An arginine beside a glycine-rich loop is the landmark of this site on acylphosphatase from Yersinia enterocolitica, and two tyrosines lie nearby. The binder is a helical minibinder of 89 residues.

Target sequence: MAKVCIAAYVYGVVQGVGFRYSTQRQALALGVTGYARNCDDGSVEVVAYGEQQAVEQLMEWIKQGGPRGARVDRLLTEPYPATPFETFKIRY

Starting binder: EMSPDMTLAEAEIELRDLLYQVEATEGFSDQESLEILRAFQELLNVYERIMARTSEGSEEFERARRNYRRVLRKYQEFLREFRESLRRR

In silico complex, binder last:
Amino acid sequence: MAKVCIAAYVYGVVQGVGFRYSTQRQALALGVTGYARNCDDGSVEVVAYGEQQAVEQLMEWIKQGGPRGARVDRLLTEPYPATPFETFKIRY
Amino acid sequence: EMSPDMTLAEAEIELRDLLYQVEATEGFSDQESLEILRAFQELLNVYERIMARTSEGSEEFERARRNYRRVLRKYQEFLREFRESLRRR
């Protein structure tokens, strides 16, 4: 019932390794909407909206390292204004 | 919606991301394939714009030109495979 929205900032080897695309695939499989964007400091911003359990599962997948080829050194999360995204997109 | 003023450095990261995903993934849904093809097309446009705003023969121009050729080749390969997968169904 309760939808949640969070912003996650993912640090490590996460740009140039397909991380945003893999996160999109995982999010769509979980019914999570939002976006993934490469940030200037080398991190990836993941904004996730959906059922609490689904959003938590996405964050756990990221925390465990995301796709092969990526390395997640740190994951920082914070609440994000509840924004009902229509899908999960790659942002540039 | 890649930015029309995307820099060469940003475009090179985008290219690396896209190719990494294409090479690392076994099988895409039809919708995913269409999105990948769109991303290739946007990158071609981005590299064209970089070449248009840089001096022919400059290092930046030549890197953009080389990357454009690589993107075009990979785009054509992906498109060919996508079309073949449709024929098999």

All structures and binding changes here are computed predictions, not laboratory measurements. Each mutant is made from the parent, meaning the best design so far, and every substitution is in the binder.

## Mutant 1

Q: What is the verdict on methionine 6 to glutamate with aspartate 17 to glutamate?

A: Predicted to be strongly detrimental. Binder Asp17, on helix 1, hydrogen-bonds to the target's Asn38 and the backbone of Gly16, Val17 and Gly18, and forms a salt bridge with target Arg20. Binder Met6 only grazes target Tyr92. The mutant cannot be placed reliably. Glutamate keeps the charge at 17 but may be too long.

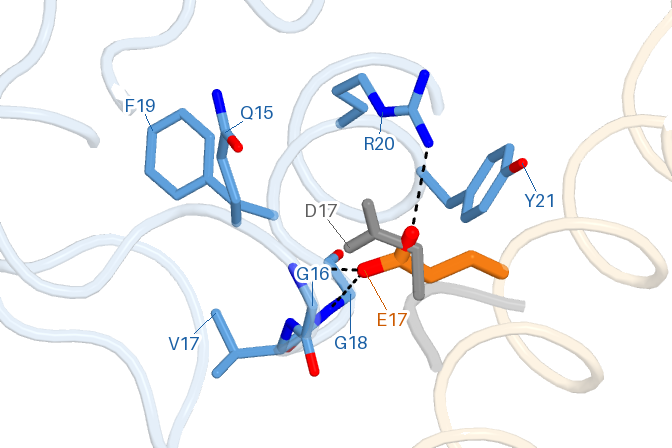
Aspartate 17 to glutamate beside target Gln15 through Tyr21, with the old side chain gray, the new orange and target residues blue. Here and below, any dashes link polar atoms that lie close in one sampled model; some don't hold up in repeat predictions, and the text doesn't count them.

## Mutant 2

Q: Would glutamate 14 to valine with glutamate 32 to glutamine tighten or loosen the grip?

A: Loosen it greatly, in the prediction. Binder Glu14, on helix 1, pairs with target Arg20 and rests against Tyr92, while binder Glu32, on helix 2, pairs with target Arg25. Neutral replacements cannot form these salt bridges, which may be why no convincing complex emerges.

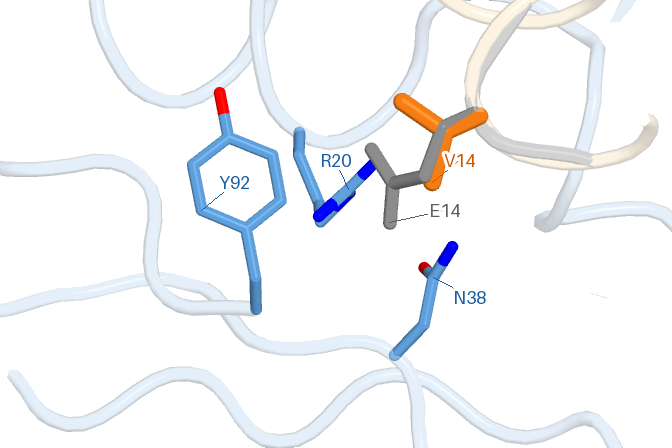
Glutamate 14 to valine, laid onto the parent's pose, with target Arg20, Asn38 and Tyr92.

## Mutant 3

Q: Evaluate aspartate 17 to serine with glutamate 35 to histidine: better binder, worse binder or equivalent?

A: A much worse predicted binder, with no dependable placement. Binder Glu35, on helix 2, only brushes target Gln24, so suspicion falls on position 17. Serine lacks the carboxylate that suits the target loop's backbone amides.

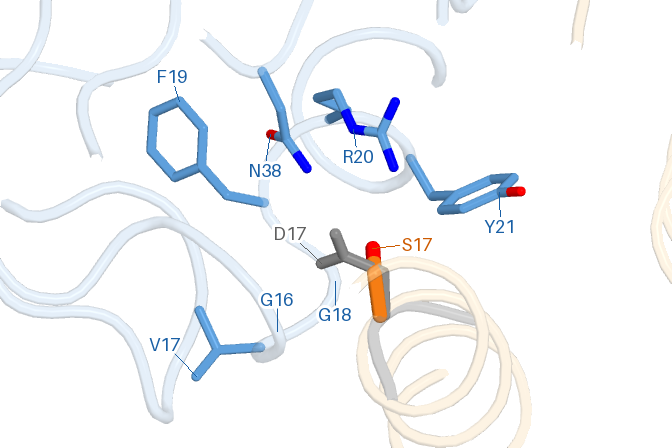
Aspartate 17 to serine, laid onto the parent's pose, with target Gly16 through Tyr21 and Asn38.

## Mutant 4

Q: Would methionine 2 to serine with leucine 18 to phenylalanine be preferred over the parent?

A: No, the parent is expected to bind far better. Its Met2, in the opening loop, lies against target Tyr92, and its Leu18 against target Tyr21. The mutant's position is uncertain. Serine may offer too little nonpolar surface, or phenylalanine may fit poorly.

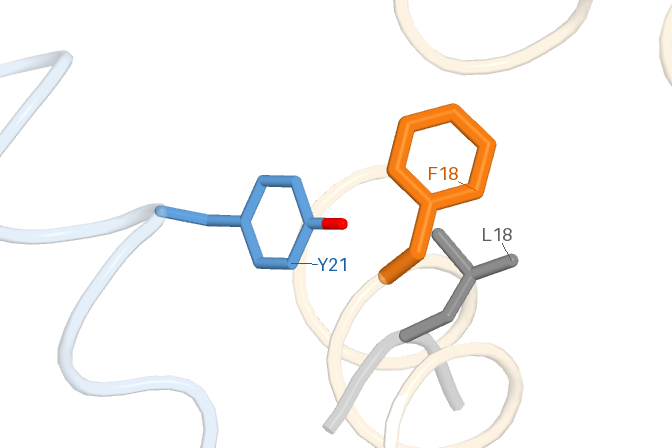
Leucine 18 to phenylalanine beside target Tyr21.

## Mutant 5

Q: Which tag fits aspartate 17 to leucine, leucine 18 to histidine and glutamate 32 to valine: better, worse or tie?

A: Worse, by a wide predicted margin. Leucine cannot reproduce binder Asp17's hydrogen bonds, histidine brings polarity to target Tyr21, and valine cannot pair with target Arg25. Any of these could explain the lack of a credible complex.

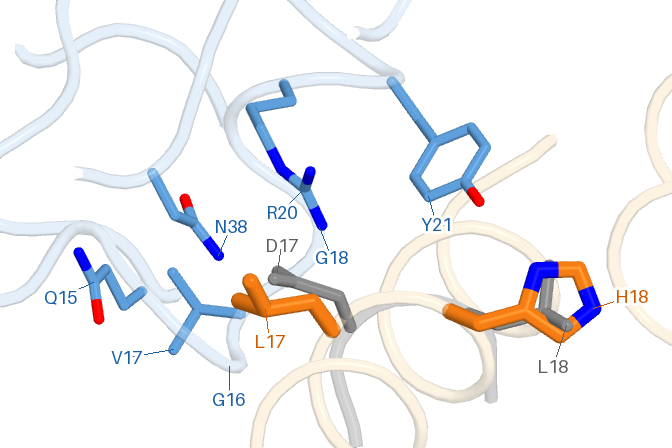
Aspartate 17 to leucine and leucine 18 to histidine, laid onto the parent's pose, near target Gly16, Arg20 and Tyr21.

## Mutant 6

Q: What is the verdict on tyrosine 20 to proline with alanine 39 to valine?

A: Detrimental, as modelled. Binder Tyr20 covers target Val17 and Gly18, whereas proline makes no lasting contact and may distort helix 1. Binder position 39, on helix 2, skims target Tyr21 and Tyr92 either way.

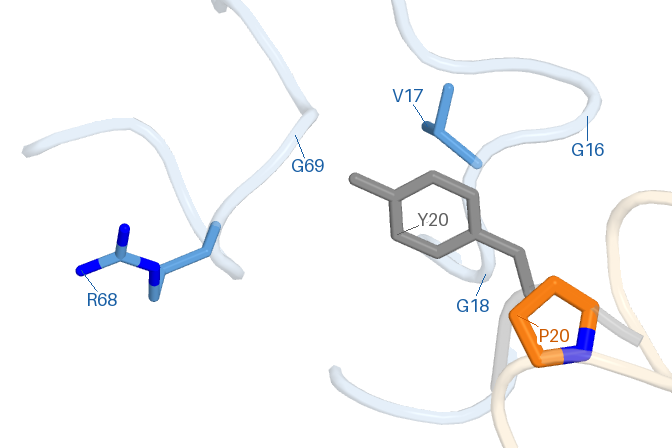
Tyrosine 20 to proline near target Val17, Gly18 and Arg68.

## Mutant 7

Q: Would glutamate 10 to asparagine with arginine 16 to aspartate tighten or loosen the grip?

A: Tighten it, by prediction, and this mutant becomes the parent. Binder Glu10, on helix 1, sits near the like-charged target Asp40, which neutral asparagine touches lightly. Binder position 16 meets target Gly16 before and after. Relief of repulsion is plausible, though neither substitution is tested alone.

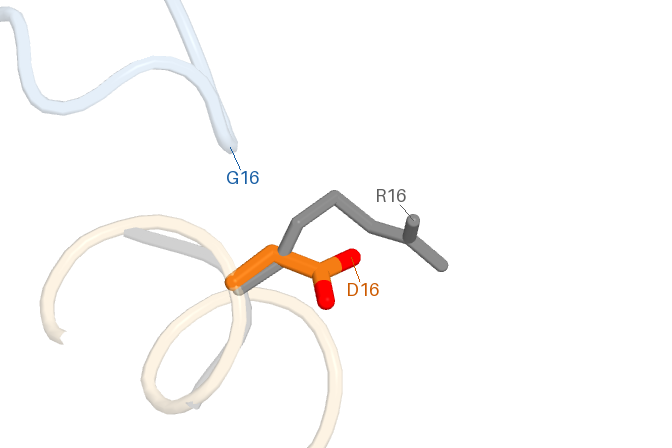
Arginine 16 to aspartate beside target Gly16.

## Mutant 8

Q: Evaluate methionine 2 to leucine with glutamate 32 to aspartate: better binder, worse binder or equivalent?

A: A far worse binder, as computed. Leucine still lies against target Tyr92, but aspartate loses the salt bridge with target Arg25, probably because it is one carbon shorter than glutamate.

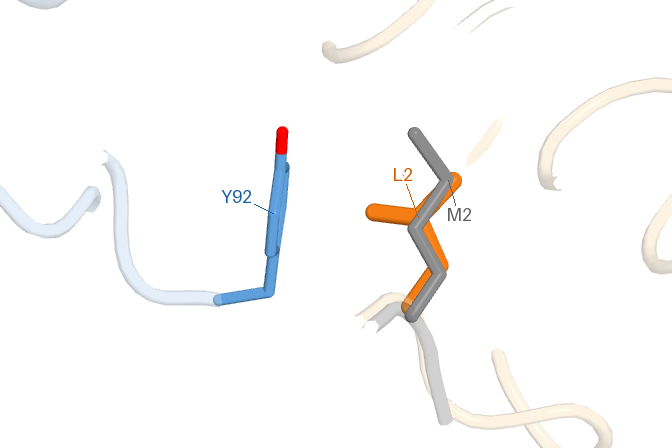
Methionine 2 to leucine beside target Tyr92.

## Mutant 9

Q: Would changing asparagine 10, isoleucine 13 and aspartate 16 all to phenylalanine be preferred over the parent?

A: No, predicted binding strongly favors the parent. Binder Phe10 gains packing with target Asn38 and Cys39, while binder positions 13 and 16 still meet target Gln15 and Gly16. These contacts do not explain the loss.

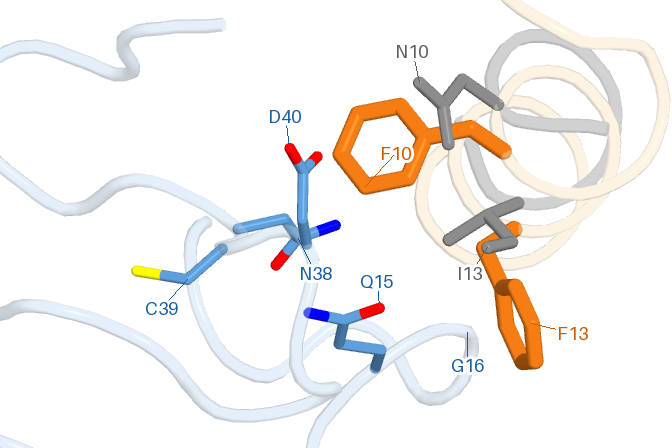
Asparagine 10 and isoleucine 13 to phenylalanine near target Gln15, Asn38, Cys39 and Asp40.

## Mutant 10

Q: Which tag fits glutamate 14 to tyrosine, leucine 18 to isoleucine and glutamine 21 to methionine: better, worse or tie?

A: Far worse in the prediction, with no trustworthy arrangement. In the parent, Leu18 and Gln21 both touch target Tyr21, and the glutamine hydrogen-bonds to target Ser22. Disturbing this patch may compound the loss of binder Glu14's salt bridge.

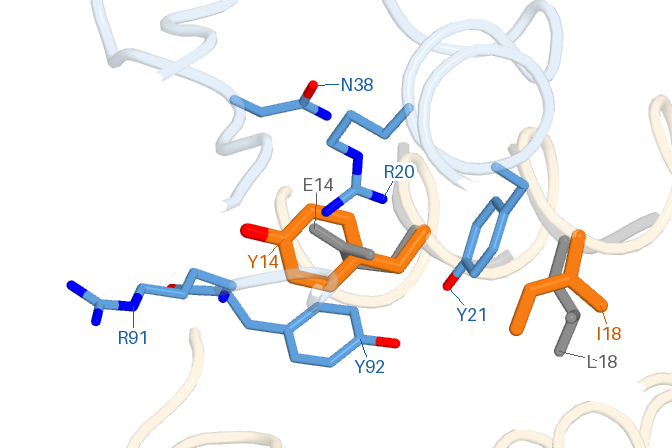
Glutamate 14 to tyrosine and leucine 18 to isoleucine near target Arg20, Tyr21 and Tyr92.

## Mutant 11

Q: What is the verdict on asparagine 10 to proline with glutamine 21 to leucine?

A: Expected to be very detrimental. Proline loses the light contact with target Asp40 and may strain helix 1. Leucine stays against target Tyr21, but its side chain cannot hydrogen-bond.

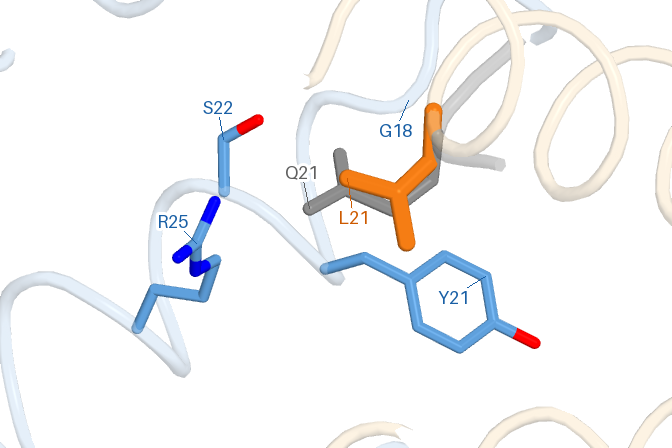
Glutamine 21 to leucine near target Tyr21 and Ser22.

## Mutant 12

Q: Would glutamate 14 to lysine with glutamate 35 to arginine tighten or loosen the grip?

A: Loosen it sharply, as modelled, leaving no reliable complex. Lysine puts a positive charge where binder Glu14 pairs with target Arg20, probably causing repulsion. Binder Glu35, which in this parent hydrogen-bonds to target Gln24, also has its charge reversed.

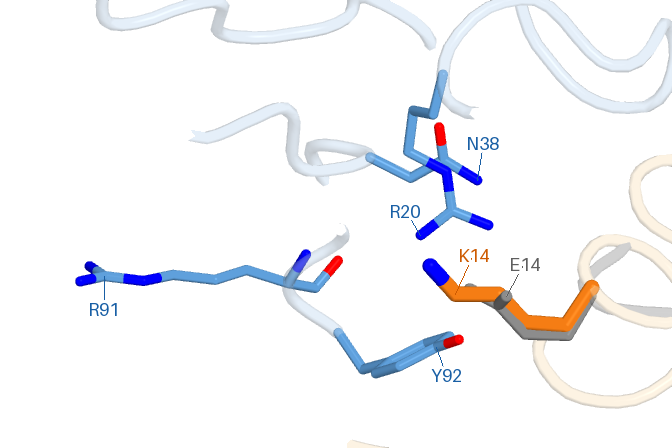
Glutamate 14 to lysine, laid onto the parent's pose, with target Arg20, Arg91 and Tyr92.

## Mutant 13

Q: Evaluate glutamate 1 to arginine with isoleucine 13 to leucine: better binder, worse binder or equivalent?

A: About equivalent in predicted binding, so the parent stays. Binder position 1 still grazes target Tyr92, and 13 still meets target Gln15, but the pose shifts. Binder Tyr20 gains target Tyr21, and binder Gln21 trades target Ser22 for Ile90 and Tyr92. Binder Glu14 and Leu18 lose their tyrosine contacts, perhaps cancelling the gains.

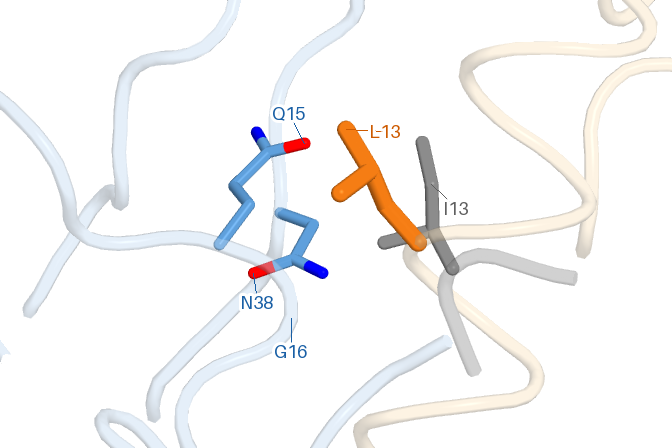
Isoleucine 13 to leucine near target Gln15, Gly16 and Asn38.

## Mutant 14

Q: Would aspartate 16 to phenylalanine with tyrosine 20 to methionine be preferred over the parent?

A: No, the parent is computed to bind much better. Its Tyr20 covers target Val17 and Gly18 and hydrogen-bonds to the backbone of target Arg68. Methionine keeps only the valine contact. Binder Phe16 still meets target Gly16, though losing the charge there may also matter.

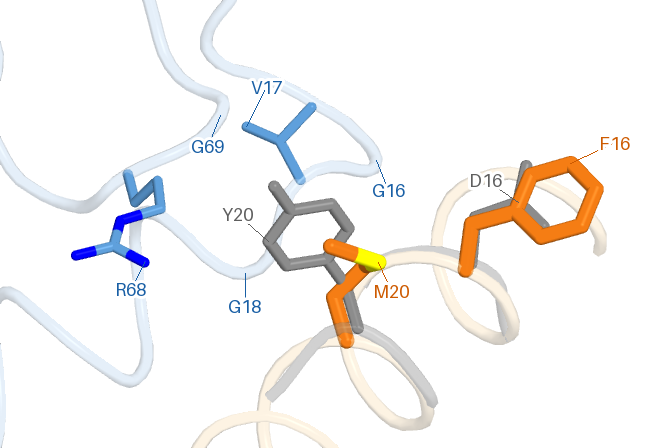
Tyrosine 20 to methionine and aspartate 16 to phenylalanine near target Gly16, Val17, Gly18 and Arg68.

## Mutant 15

Q: Which tag fits glutamate 14 to valine with alanine 39 to serine: better, worse or tie?

A: Much worse, by prediction, with no clear placement. Binder Ala39 only skims the target's Tyr21 and Tyr92, so the missing salt bridge to target Arg20 is the likelier cause, in keeping with the earlier replacements of binder Glu14.

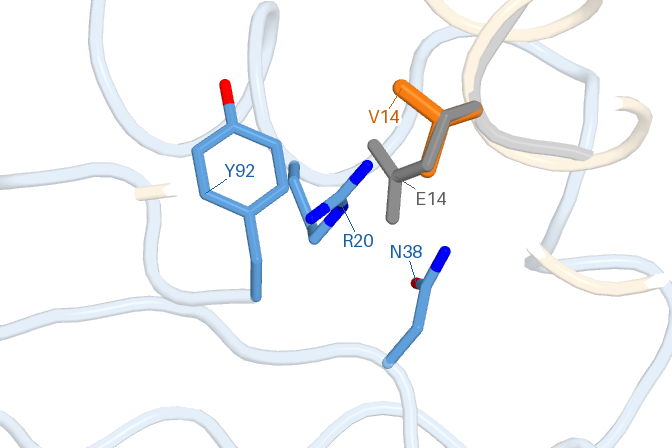
Glutamate 14 to valine, superposed on the parent's pose, near target Arg20, Asn38 and Tyr92.

## Mutant 16

Q: What is the verdict on leucine 18 to tyrosine, glycine 27 to arginine and glutamate 32 to methionine?

A: Strongly detrimental, as computed. Binder Tyr18 adds hydrogen bonds to target Tyr21 and Tyr92, but binder Gln21 loses its bond to target Ser22. At target Arg25, methionine replaces a salt bridge with plain packing, and the new loop arginine brings a like charge nearby. These costs may outweigh the new bonds.

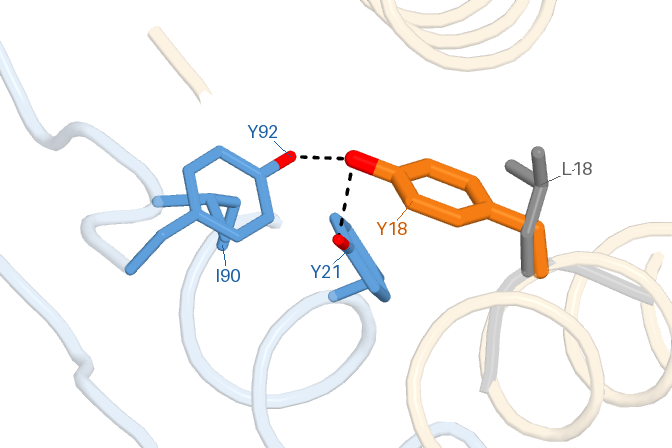
Leucine 18 to tyrosine near target Tyr21, Ile90 and Tyr92.

## Mutant 17

Q: Would serine 3 to asparagine with threonine 25 to alanine tighten or loosen the grip?

A: Tighten it, in the prediction, and both substitutions carry forward. Neither new loop residue holds a steady contact with the target. Binder Thr25's faint touch on target Arg25 disappears, as does binder Gln21's bond to target Ser22. The contacts leave this gain unexplained.

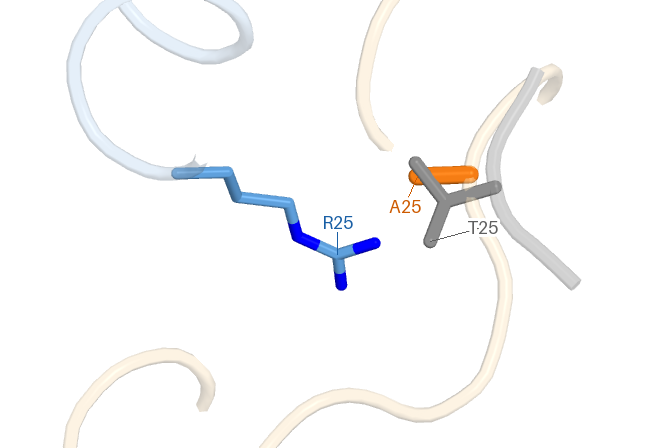
Threonine 25 to alanine near target Arg25.

## Mutant 18

Q: Evaluate glutamate 1 to serine, isoleucine 13 to alanine and glycine 27 to glutamate: better binder, worse binder or equivalent?

A: A better predicted binder, and the new parent. Its Ser1 grazes target Tyr92, its Ala13 meets target Gln15, and its Glu27 has no regular partner, all as before. Elsewhere, binder Asn3 and Asn10 gain hydrogen bonds to target Asp40, and binder Gln21 reaches target Ile90. Binder Asp17 and Glu32 lose their salt bridges, and binder Glu14 leaves target Tyr92. The smaller alanine may let the helix resettle, but its effect is not isolated.

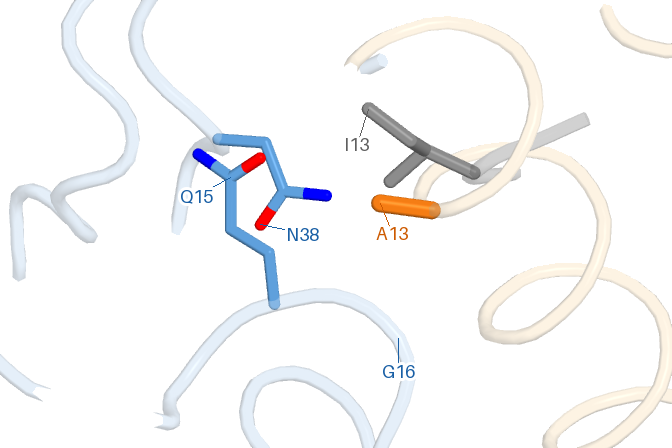
Isoleucine 13 to alanine near target Gln15, Gly16 and Asn38.

## What the target wants

The best design overall combines the substitutions of mutants 7, 17 and 18 and is predicted to bind far better than the start, with a confidently modelled interface.

Final binder: SMNPDMTLANAEAELDDLLYQVEAAEEFSDQESLEILRAFQELLNVYERIMARTSEGSEEFERARRNYRRVLRKYQEFLREFRESLRRR

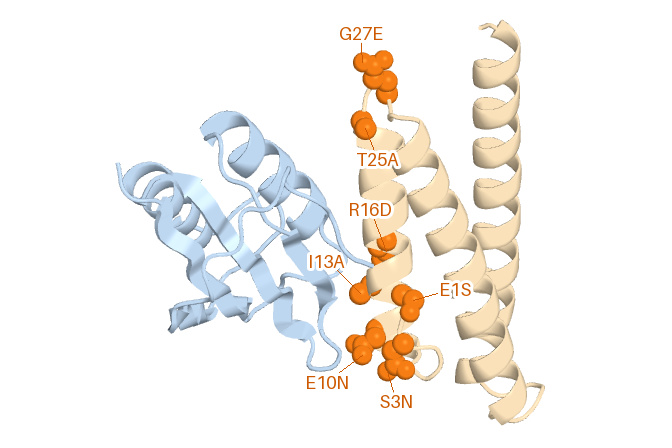
The final complex, with the target pale blue, the binder pale orange and side chains that differ from the start as orange spheres.

The predictions favor two acids on the binder's helix 1: aspartate at 17, for the target's Gly16 to Gly18 backbone and Asn38, and glutamate at 14, for target Arg20 and Asn38. Every mutant replacing either loses a reliable pose, although each carries other substitutions too.

Around this core, they favor binder Tyr20 over target Val17, Gly18 and Tyr21, and binder Gln21, which both packs against target Tyr21 and Ile90 and hydrogen-bonds to target Tyr92. Binder Met2, Ala24, Ala25 and Ala39 give the two target tyrosines nonpolar partners. At the edges, the best design has neutral Asn3 and Asn10 for target Asp40, a small Ala13 for target Gln15, Asp16 for target Gly16, and Glu35 for target Lys89.

The predictions disfavor proline in helix 1, phenylalanines along the target's glycine-rich loop and, probably, like charges facing target Arg20 or Asp40. Binder Leu18 and Glu32 are safest kept: every mutant altering them fares much worse, even though neither is a main contact in the final complex.